# Mutating a minibinder against a HEAT repeat protein

The target was a HEAT repeat-containing protein from Methanosarcina thermophila, or possibly one domain of it. Its site was largely helical, with hydrophobic residues lying among acidic and basic ones.

Target sequence: MKMFSIYSCGYRKKECGENVIFFIKERAFKDEHYSVRGVALQELANGWRNEPEVLQFVRDRCVHDEDNMVRGNAVSLLASLWPDEPGTFEMIMDKAVSDEHYSVRKTAMEELAKRKSAGI

Starting 89-residue minibinder: MSEEEKLVERLAKLLTERFKDVKDEEEAKRIAKEVLRKVEEAAPNNEKLKKIVDEAREEIDKVPAEEVSNVLRKYAIKYLAAIAREKLQ

This is the structural model for those sequences.
Amino acid sequence: MKMFSIYSCGYRKKECGENVIFFIKERAFKDEHYSVRGVALQELANGWRNEPEVLQFVRDRCVHDEDNMVRGNAVSLLASLWPDEPGTFEMIMDKAVSDEHYSVRKTAMEELAKRKSAGI
Amino acid sequence: MSEEEKLVERLAKLLTERFKDVKDEEEAKRIAKEVLRKVEEAAPNNEKLKKIVDEAREEIDKVPAEEVSNVLRKYAIKYLAAIAREKLQ
């Protein structure tokens, strides 16, 4: 668990968007309720997918979130927003085979099927 | 402190303090609607933000008391994301 100092960084007043990204990442990582974490992850990915740290964060949540709904959401986000990014196919394959929860494996298999139909 | 930081802090404080011990479903929903009204007053002339608030009201009417807080947190995130995206365009 990382020592948390996000709020002190937010005081720096660099840009409005940076403060919002920071808040949303905090909710995606720390919120006690899985549905809040899922929405935060989705908004972060949809709004800032061109930021390199966002892809890394979505990958991290795909592997490490304790809730299968959040991990499945992360799989869908990787497939839809970063389809051609190196590593995306391999991660989806890995989740289809090895995630501990059936719902994540099913979601990953569905994304692989979509990818085959689209000729990726 | 930027206007967005002030809004985030205000929303977080309202959500934390107003729902701390509320167990009654009707009271939780009444308080949630009051919070949403105050958010709407802060940004009265933005159609994207109004839509987010309206969606929050609709979901709050459908959920039990224990879900009201997480519903509000979800929509606060959507609201802030919308503000940030609008400024980046």

Structures and binding outcomes were all computed, not measured.

The binder initially docked through helix 4. Its I77 lay against target I24, R27, A40 and E43, and its A81 against E43 and W48. Binder R73 and R85 formed salt bridges to target D31 and E43, respectively. Each step mutated the parent sequence, the best design up to then, and only a variant that outperformed it was carried forward.

## Step 1: K78Y/A81I/R85H

With K78Y/A81I/R85H, the binder was predicted to grip the target far worse. All three helix 4 positions had touched target E43. Removing positive charge and adding bulk beside that carboxylate may have been costly, but no reliable complex emerged to show it.

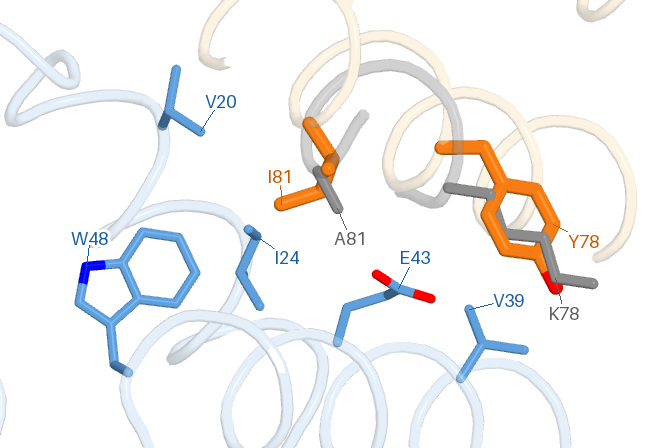
A81I and K78Y near target V39, E43 and W48, with old side chains gray, new ones orange and target residues blue. In every panel, a dashed line is a polar contact in that particular model; the text goes by what most predictions agree on, which may be fewer bonds.

## Step 2: V8I/R73T/K74A

For V8I/R73T/K74A, the predicted outcome was a loss of affinity. T73 still touched target V36 but lost the D31 salt bridge, while A74 kept V39 and gave up S35 and V36. Binder position 8 remained off the interface. The pose moved, plausibly because shorter side chains held it less securely.

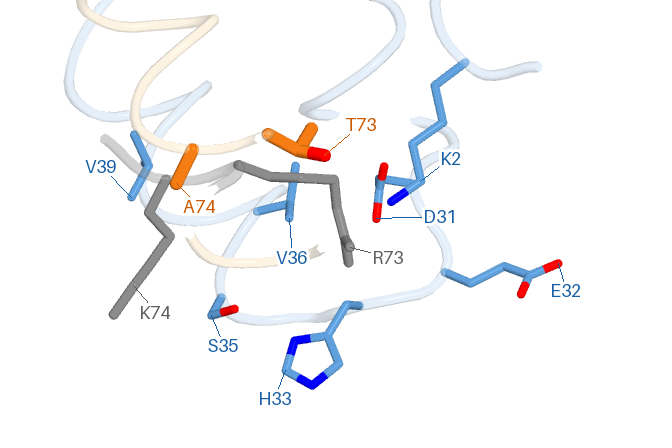
R73T and K74A near target D31, S35, V36 and V39.

## Step 3: A12T/V53I/R73K/Y75K

Variant A12T/V53I/R73K/Y75K had lower predicted affinity than the parent sequence. K73 preserved the salt bridge to target D31 and the V36 contact, T12 reached target F23, and binder positions 53 and 75 stayed clear. These contacts did not explain the decline.

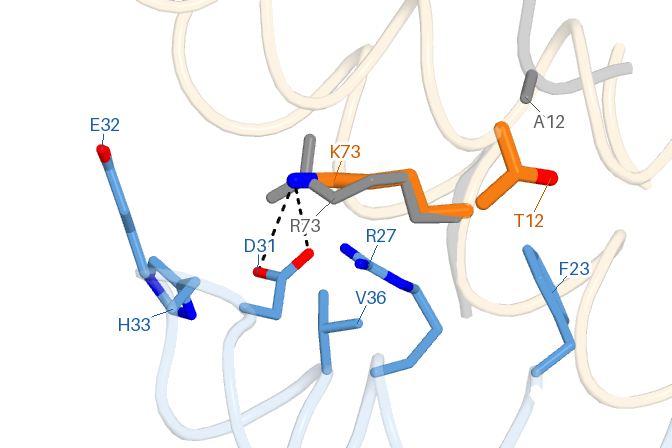
R73K and A12T with target F23, D31 and V36.

## Step 4: E4Y/R73T/L80F

E4Y/R73T/L80F gave a weaker modelled grip. F80 added target V20 to the leucine's F23 contact, while Y4 found no lasting partner. T73 again lost the bridge to target D31, and binder L88 left target W48 as the pose changed. The extra aromatic packing apparently could not compensate.

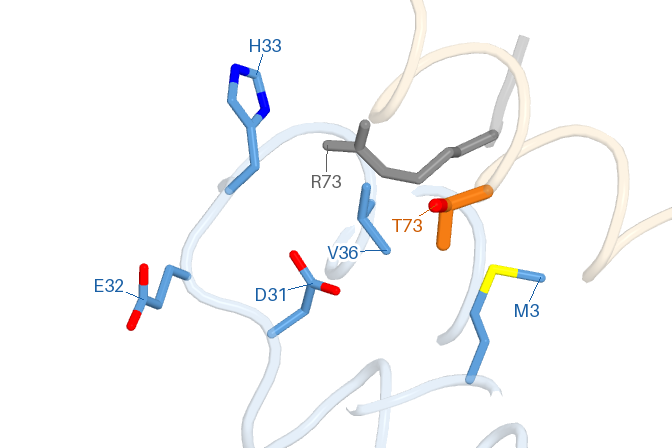
R73T near target D31 and V36.

## Step 5: M1I/S2G/R73H/L80E

M1I/S2G/R73H/L80E brought a large predicted loss of affinity, with no dependable docking. The binder's first two residues had only grazed the target. Likelier causes were a short, mostly neutral histidine facing target D31 and a carboxylate replacing the leucine against target F23.

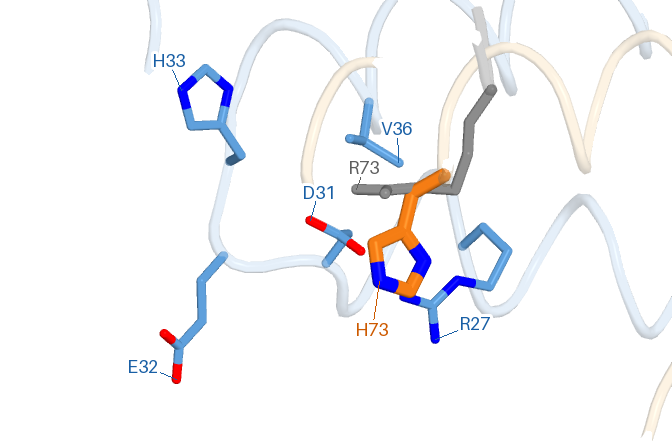
R73H near target R27, D31 and V36.

## Step 6: A81G/R85A/L88D

Computed affinity for A81G/R85A/L88D fell below the parent's. G81 lost target W48 and only brushed E43, A85 gave up the E43 salt bridge and G47, and D88 left W48 for a glancing contact with K14. Together they loosened the end of helix 4, which glycine may also have destabilized.

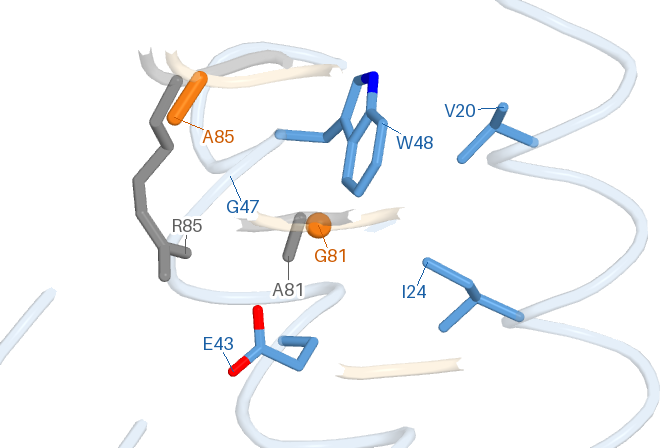
A81G and R85A with target E43, G47 and W48.

## Step 7: V8L/R73V/K78S

With V8L/R73V/K78S, the predicted grip was much poorer. In a changed pose, V73 touched target M3 and V36 but had no charge to offer D31. S78 traded packing against target V39 and E43 for a hydrogen bond to E43, and L8 made no lasting contact.

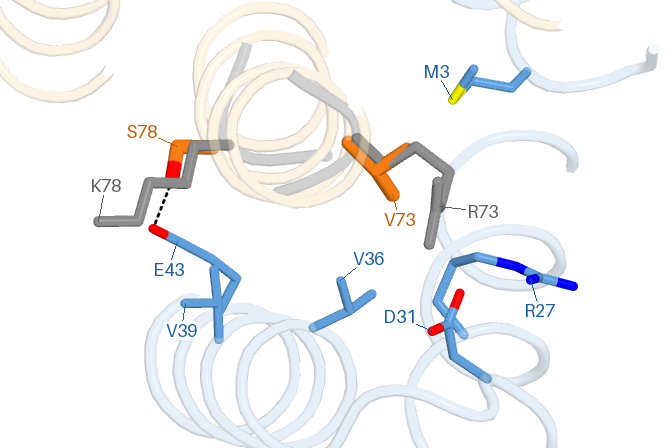
R73V and K78S near target D31, V36, V39 and E43, with the old binder superposed on the new pose.

## Step 8: E5D/V8S/K78S/L80R

For E5D/V8S/K78S/L80R, the prediction was a gain of affinity, and this became the parent sequence. R80 kept the leucine's contact with target F23, added V20 and C16, and hydrogen-bonded to the C16 backbone. Arginine plausibly suited this spot because its stem can pack while its tip donates hydrogen bonds. S78 again bonded to target E43.

The binder also resettled, releasing its L88 from target W48 and engaging helix 1. D5 met target F22, S8 touched F23 and hydrogen-bonded to R27, and binder E4, L7 and L11 joined in. No single mutation could be credited.

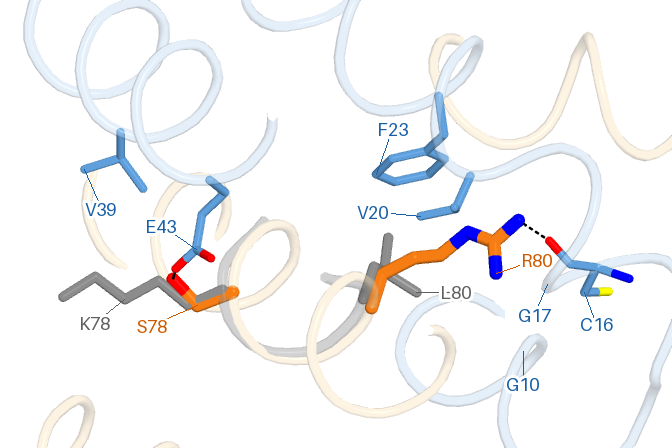
L80R and K78S with target C16, V20, F23 and E43, the old binder overlaid on the new pose.

## Step 9: S8I/L15E/S78K

Variant S8I/L15E/S78K had higher predicted affinity than its parent and replaced it. Restored K78 lay against target V39 and formed a salt bridge with E43, probably a fuller match than serine's hydrogen bond. I8 left target F23 and R27 for the Y7 ring, and E15 gave up the leucine's contact with target M3.

The pose moved again, shedding several helix 1 contacts. Binder R80 now bonded to the target C9 backbone and lay along G10, K13, V20 and F23. Binder E4 paired with target R12, and binder E67 hydrogen-bonded to target H33.

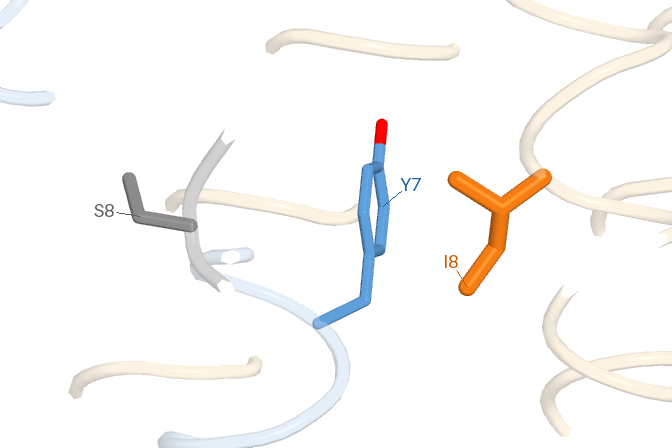
S8I beside target Y7, with the old binder superposed on the new pose.

## Step 10: N70T/I77F/Y79F/A81V

With N70T/I77F/Y79F/A81V, the binder was expected to hold far less well, and it had no trustworthy pose. On helix 4, N70 had hydrogen-bonded to target H33 and Y79 had rested on target Y11. Enlarging both I77 and A81 may have overcrowded the middle of the interface.

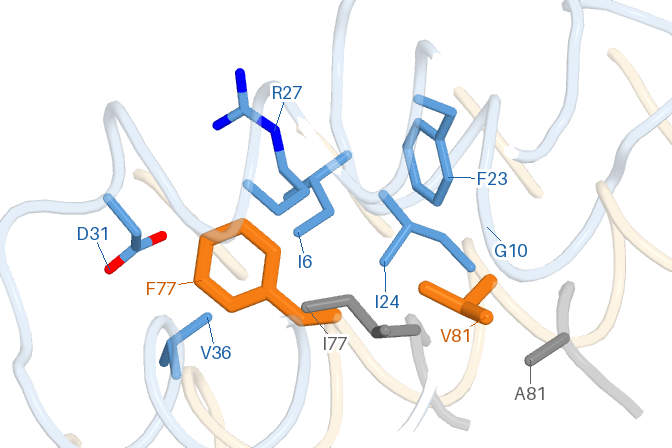
I77F and A81V with target F23, I24 and R27, the variant overlaid on the earlier design's pose.

## Step 11: E4D/I8V/I77T/A81S

The predicted result of E4D/I8V/I77T/A81S was a large loss of affinity. D4 lost the salt bridge to target R12, though V8 kept Y7. T77 hydrogen-bonded to target R27 but left I24 and E43, while S81 kept its neighbours and bonded to target E43. The pose shifted, and the new hydrogen bonds seemed poor replacements for nonpolar packing.

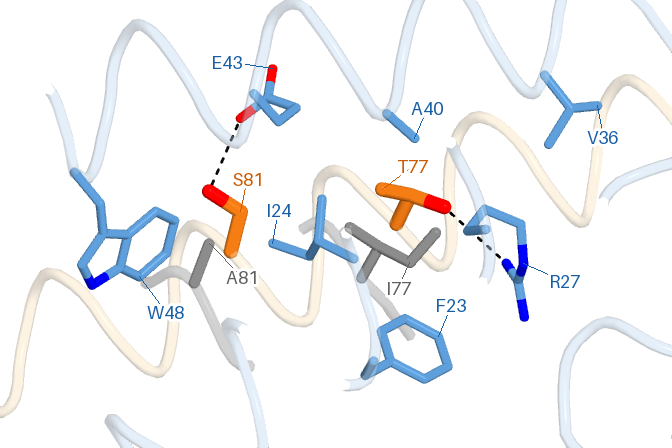
I77T and A81S among target I24, R27, A40, E43 and W48.

## Step 12: D5E/N70Y/R80L

D5E/N70Y/R80L came out below the parent in predicted affinity. L80 retained only target F23, losing the arginine's backbone bond and broader packing. Y70 lay against target H33 and V36, but neither it nor binder E67 bonded to H33 in the altered pose. E5 reached target Y7 and N19, apparently too little recompense.

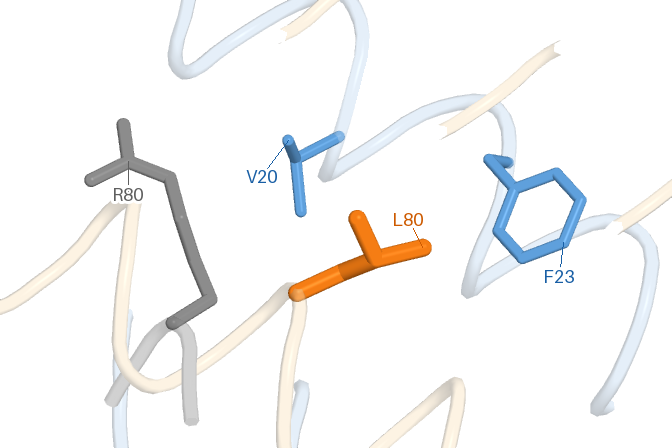
R80L near target V20 and F23, with the old binder superposed on the new pose.

## Step 13: S2K/L11V/R73M

With S2K/L11V/R73M, the modelled grip weakened. M73 added target F23 and R27 to the arginine's I6 and V36 contacts, but could not pair with D31. K2 and V11 stayed off the target. The binder moved and lost its hydrogen bonds to target H33, so wider packing may have come at the expense of polar anchoring.

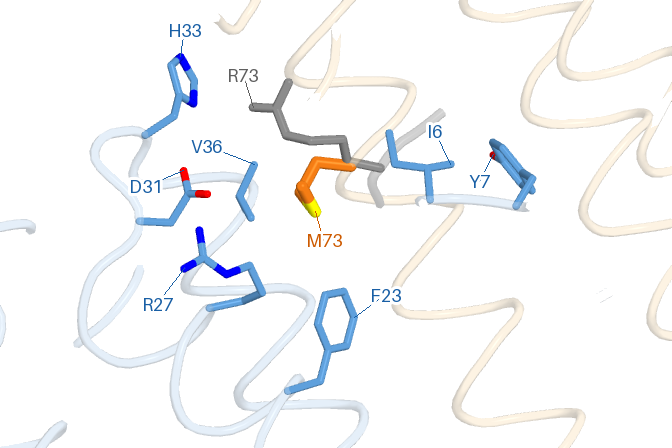
R73M among target I6, F23, R27, D31 and V36.

## Step 14: L36E/R73W/A76Y/I83D

L36E/R73W/A76Y/I83D produced a steep predicted drop in affinity. W73 touched target F23, R27 and V36 without the D31 bridge. A76 had nestled against target Y11 and bonded to it through the backbone, whereas Y76 met F23 instead. D83 lost target K13, and E36 a marginal Y11 contact. The bulky rings may have forced the accompanying change of pose.

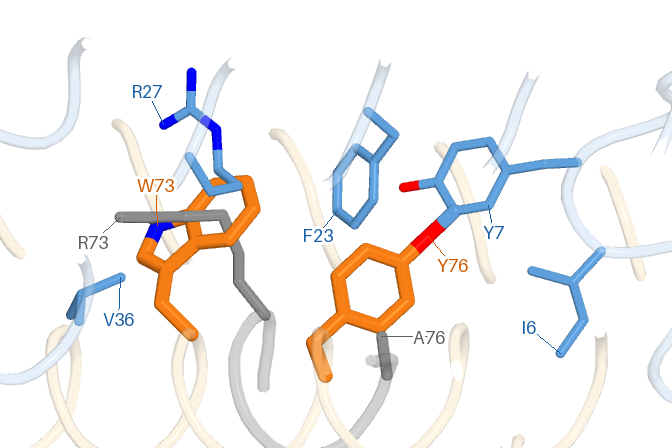
R73W and A76Y near target F23, R27 and V36, the old binder overlaid on the new pose.

## Step 15: N70Y/K74I/R80L

Variant N70Y/K74I/R80L had lower computed affinity than the parent. Y70 and I74 both spread onto target S35 and V36, but the binder shifted and its hydrogen bonds to H33 disappeared. L80 again held only target F23, consistent with leucine being too short and nonpolar to do the arginine's job.

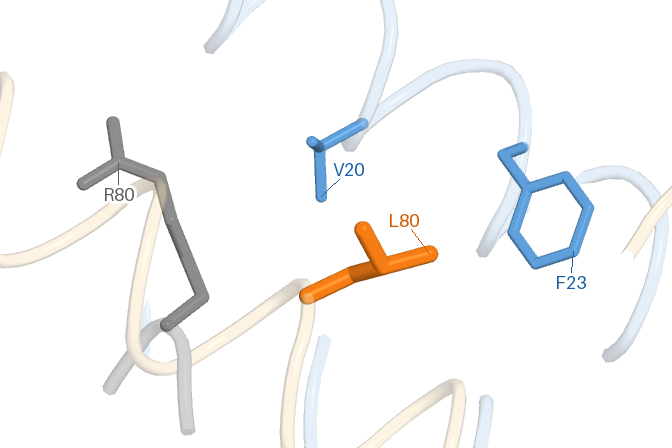
R80L beside target V20 and F23, with the old binder superposed on the new pose.

## Step 16: N70Y/K74I/E86L

With N70Y/K74I/E86L, predicted grip declined. I74 again added target S35 and V36 to V39, and L86 stayed outside the interface. Y70 touched target H33, but the hydrogen bonds there vanished, and binder I77 slipped off target I24. Since binder R80 was retained, its removal may not have been the whole story in steps 12 and 15.

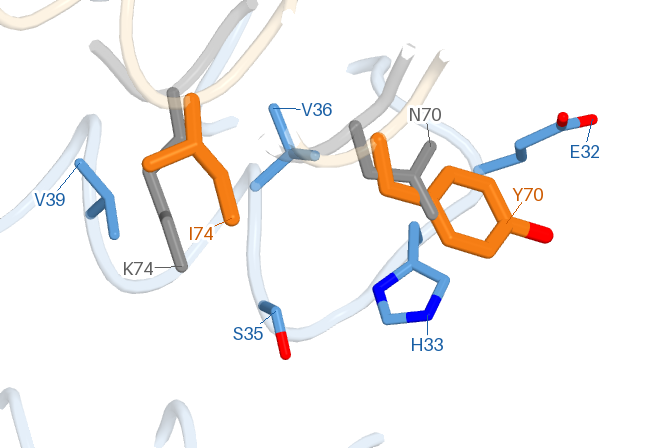
K74I and N70Y near target H33, S35, V36 and V39.

## Step 17: M1G/Y75F/I77V/A84M

For M1G/Y75F/I77V/A84M, the predicted outcome was weaker binding. V77 kept the isoleucine's partners and added target F23 and V39, while M84 extended from target V20 and W48 to C16 and G17. Neither G1 nor F75 engaged. The pose moved and binder E67 lost target H33, but otherwise the contacts offered little explanation.

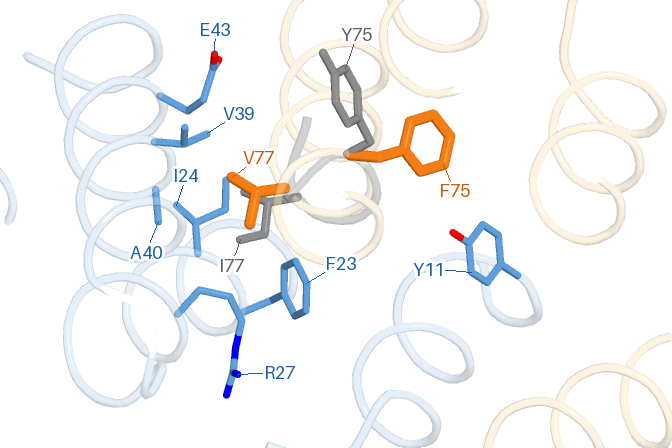
I77V and Y75F with target Y11, I24, R27 and A40.

## Step 18: S2K/I8V/I77V/A81I

Predicted affinity for S2K/I8V/I77V/A81I was far below the parent's, and no credible complex formed. Binder S2 had only skimmed target R12, and valine at 8 or 77 had previously allowed docking. Suspicion therefore fell on I81, perhaps too large against target E43 and W48, as in step 1.

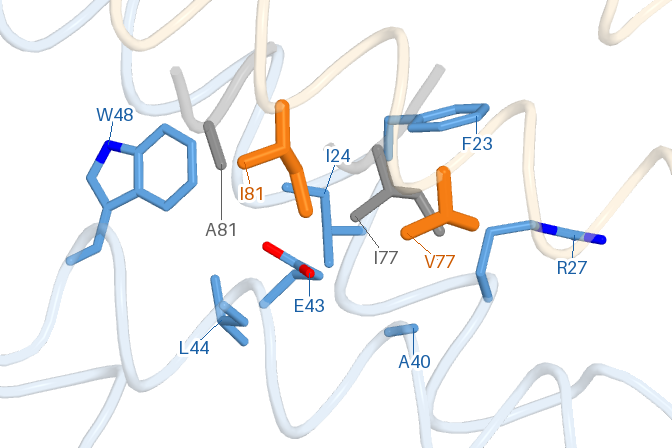
I77V and A81I among target I24, A40, E43 and W48.

## Step 19: L36Q/R73N/R85K

With L36Q/R73N/R85K, the binder was predicted to grip much worse. N73 kept target V36 but lost I6 and the D31 bridge, and Q36 no longer grazed target Y11. K85 retained target W48, left G47 and paired with E43. As the pose changed, binder E67 lost target H33 and binder R80 lost target V20, which new helix 1 contacts apparently did not offset.

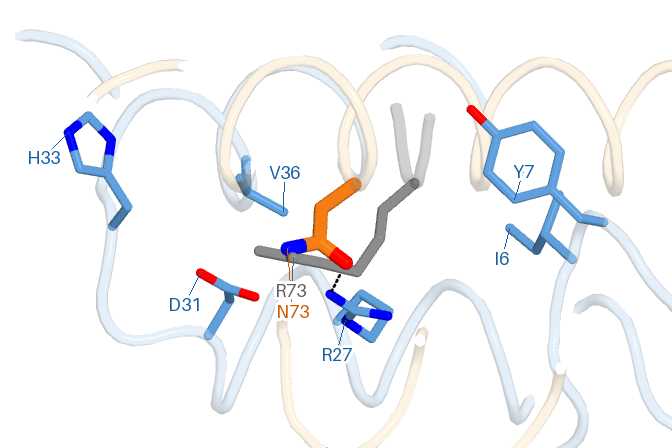
R73N near target I6, D31 and V36.

## The resulting design

The best design came from step 9 and carried E5D/V8I/L15E/L80R relative to the start, with position 78 back to lysine. It had a confidently modelled interface and better predicted binding than the starting binder.

Final sequence: MSEEDKLIERLAKLETERFKDVKDEEEAKRIAKEVLRKVEEAAPNNEKLKKIVDEAREEIDKVPAEEVSNVLRKYAIKYRAAIAREKLQ

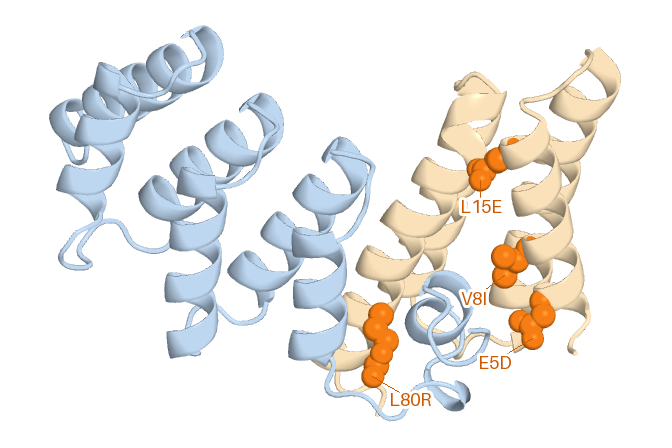
The whole final complex, with the target pale blue, the binder pale orange and side chains that differ from the start as orange spheres.

## What this target wants

The predictions favored an interface carried by helix 4, with a compact nonpolar centre. That meant isoleucine at binder position 77 against target I24 and A40, alanines at 81 and 84 against W48, and alanine at 76 against Y11.

Around that centre they favored long basic side chains: R73 for target D31, K78 for E43, and R80 for the C9 backbone, V20 and F23. Every variant replacing R73 fared worse, even with lysine. At the edges, binder E67 and N70 supplied hydrogen bonds to target H33, R85 covered G47 and W48, and E4 and I8 met R12 and Y7.

The predictions argued against bulk at binder positions 76 and 81, especially a branched side chain at 81, and against trading polar anchors for extra hydrophobic contact. Because mutations always came in groups, these preferences remained inferences from recurring patterns.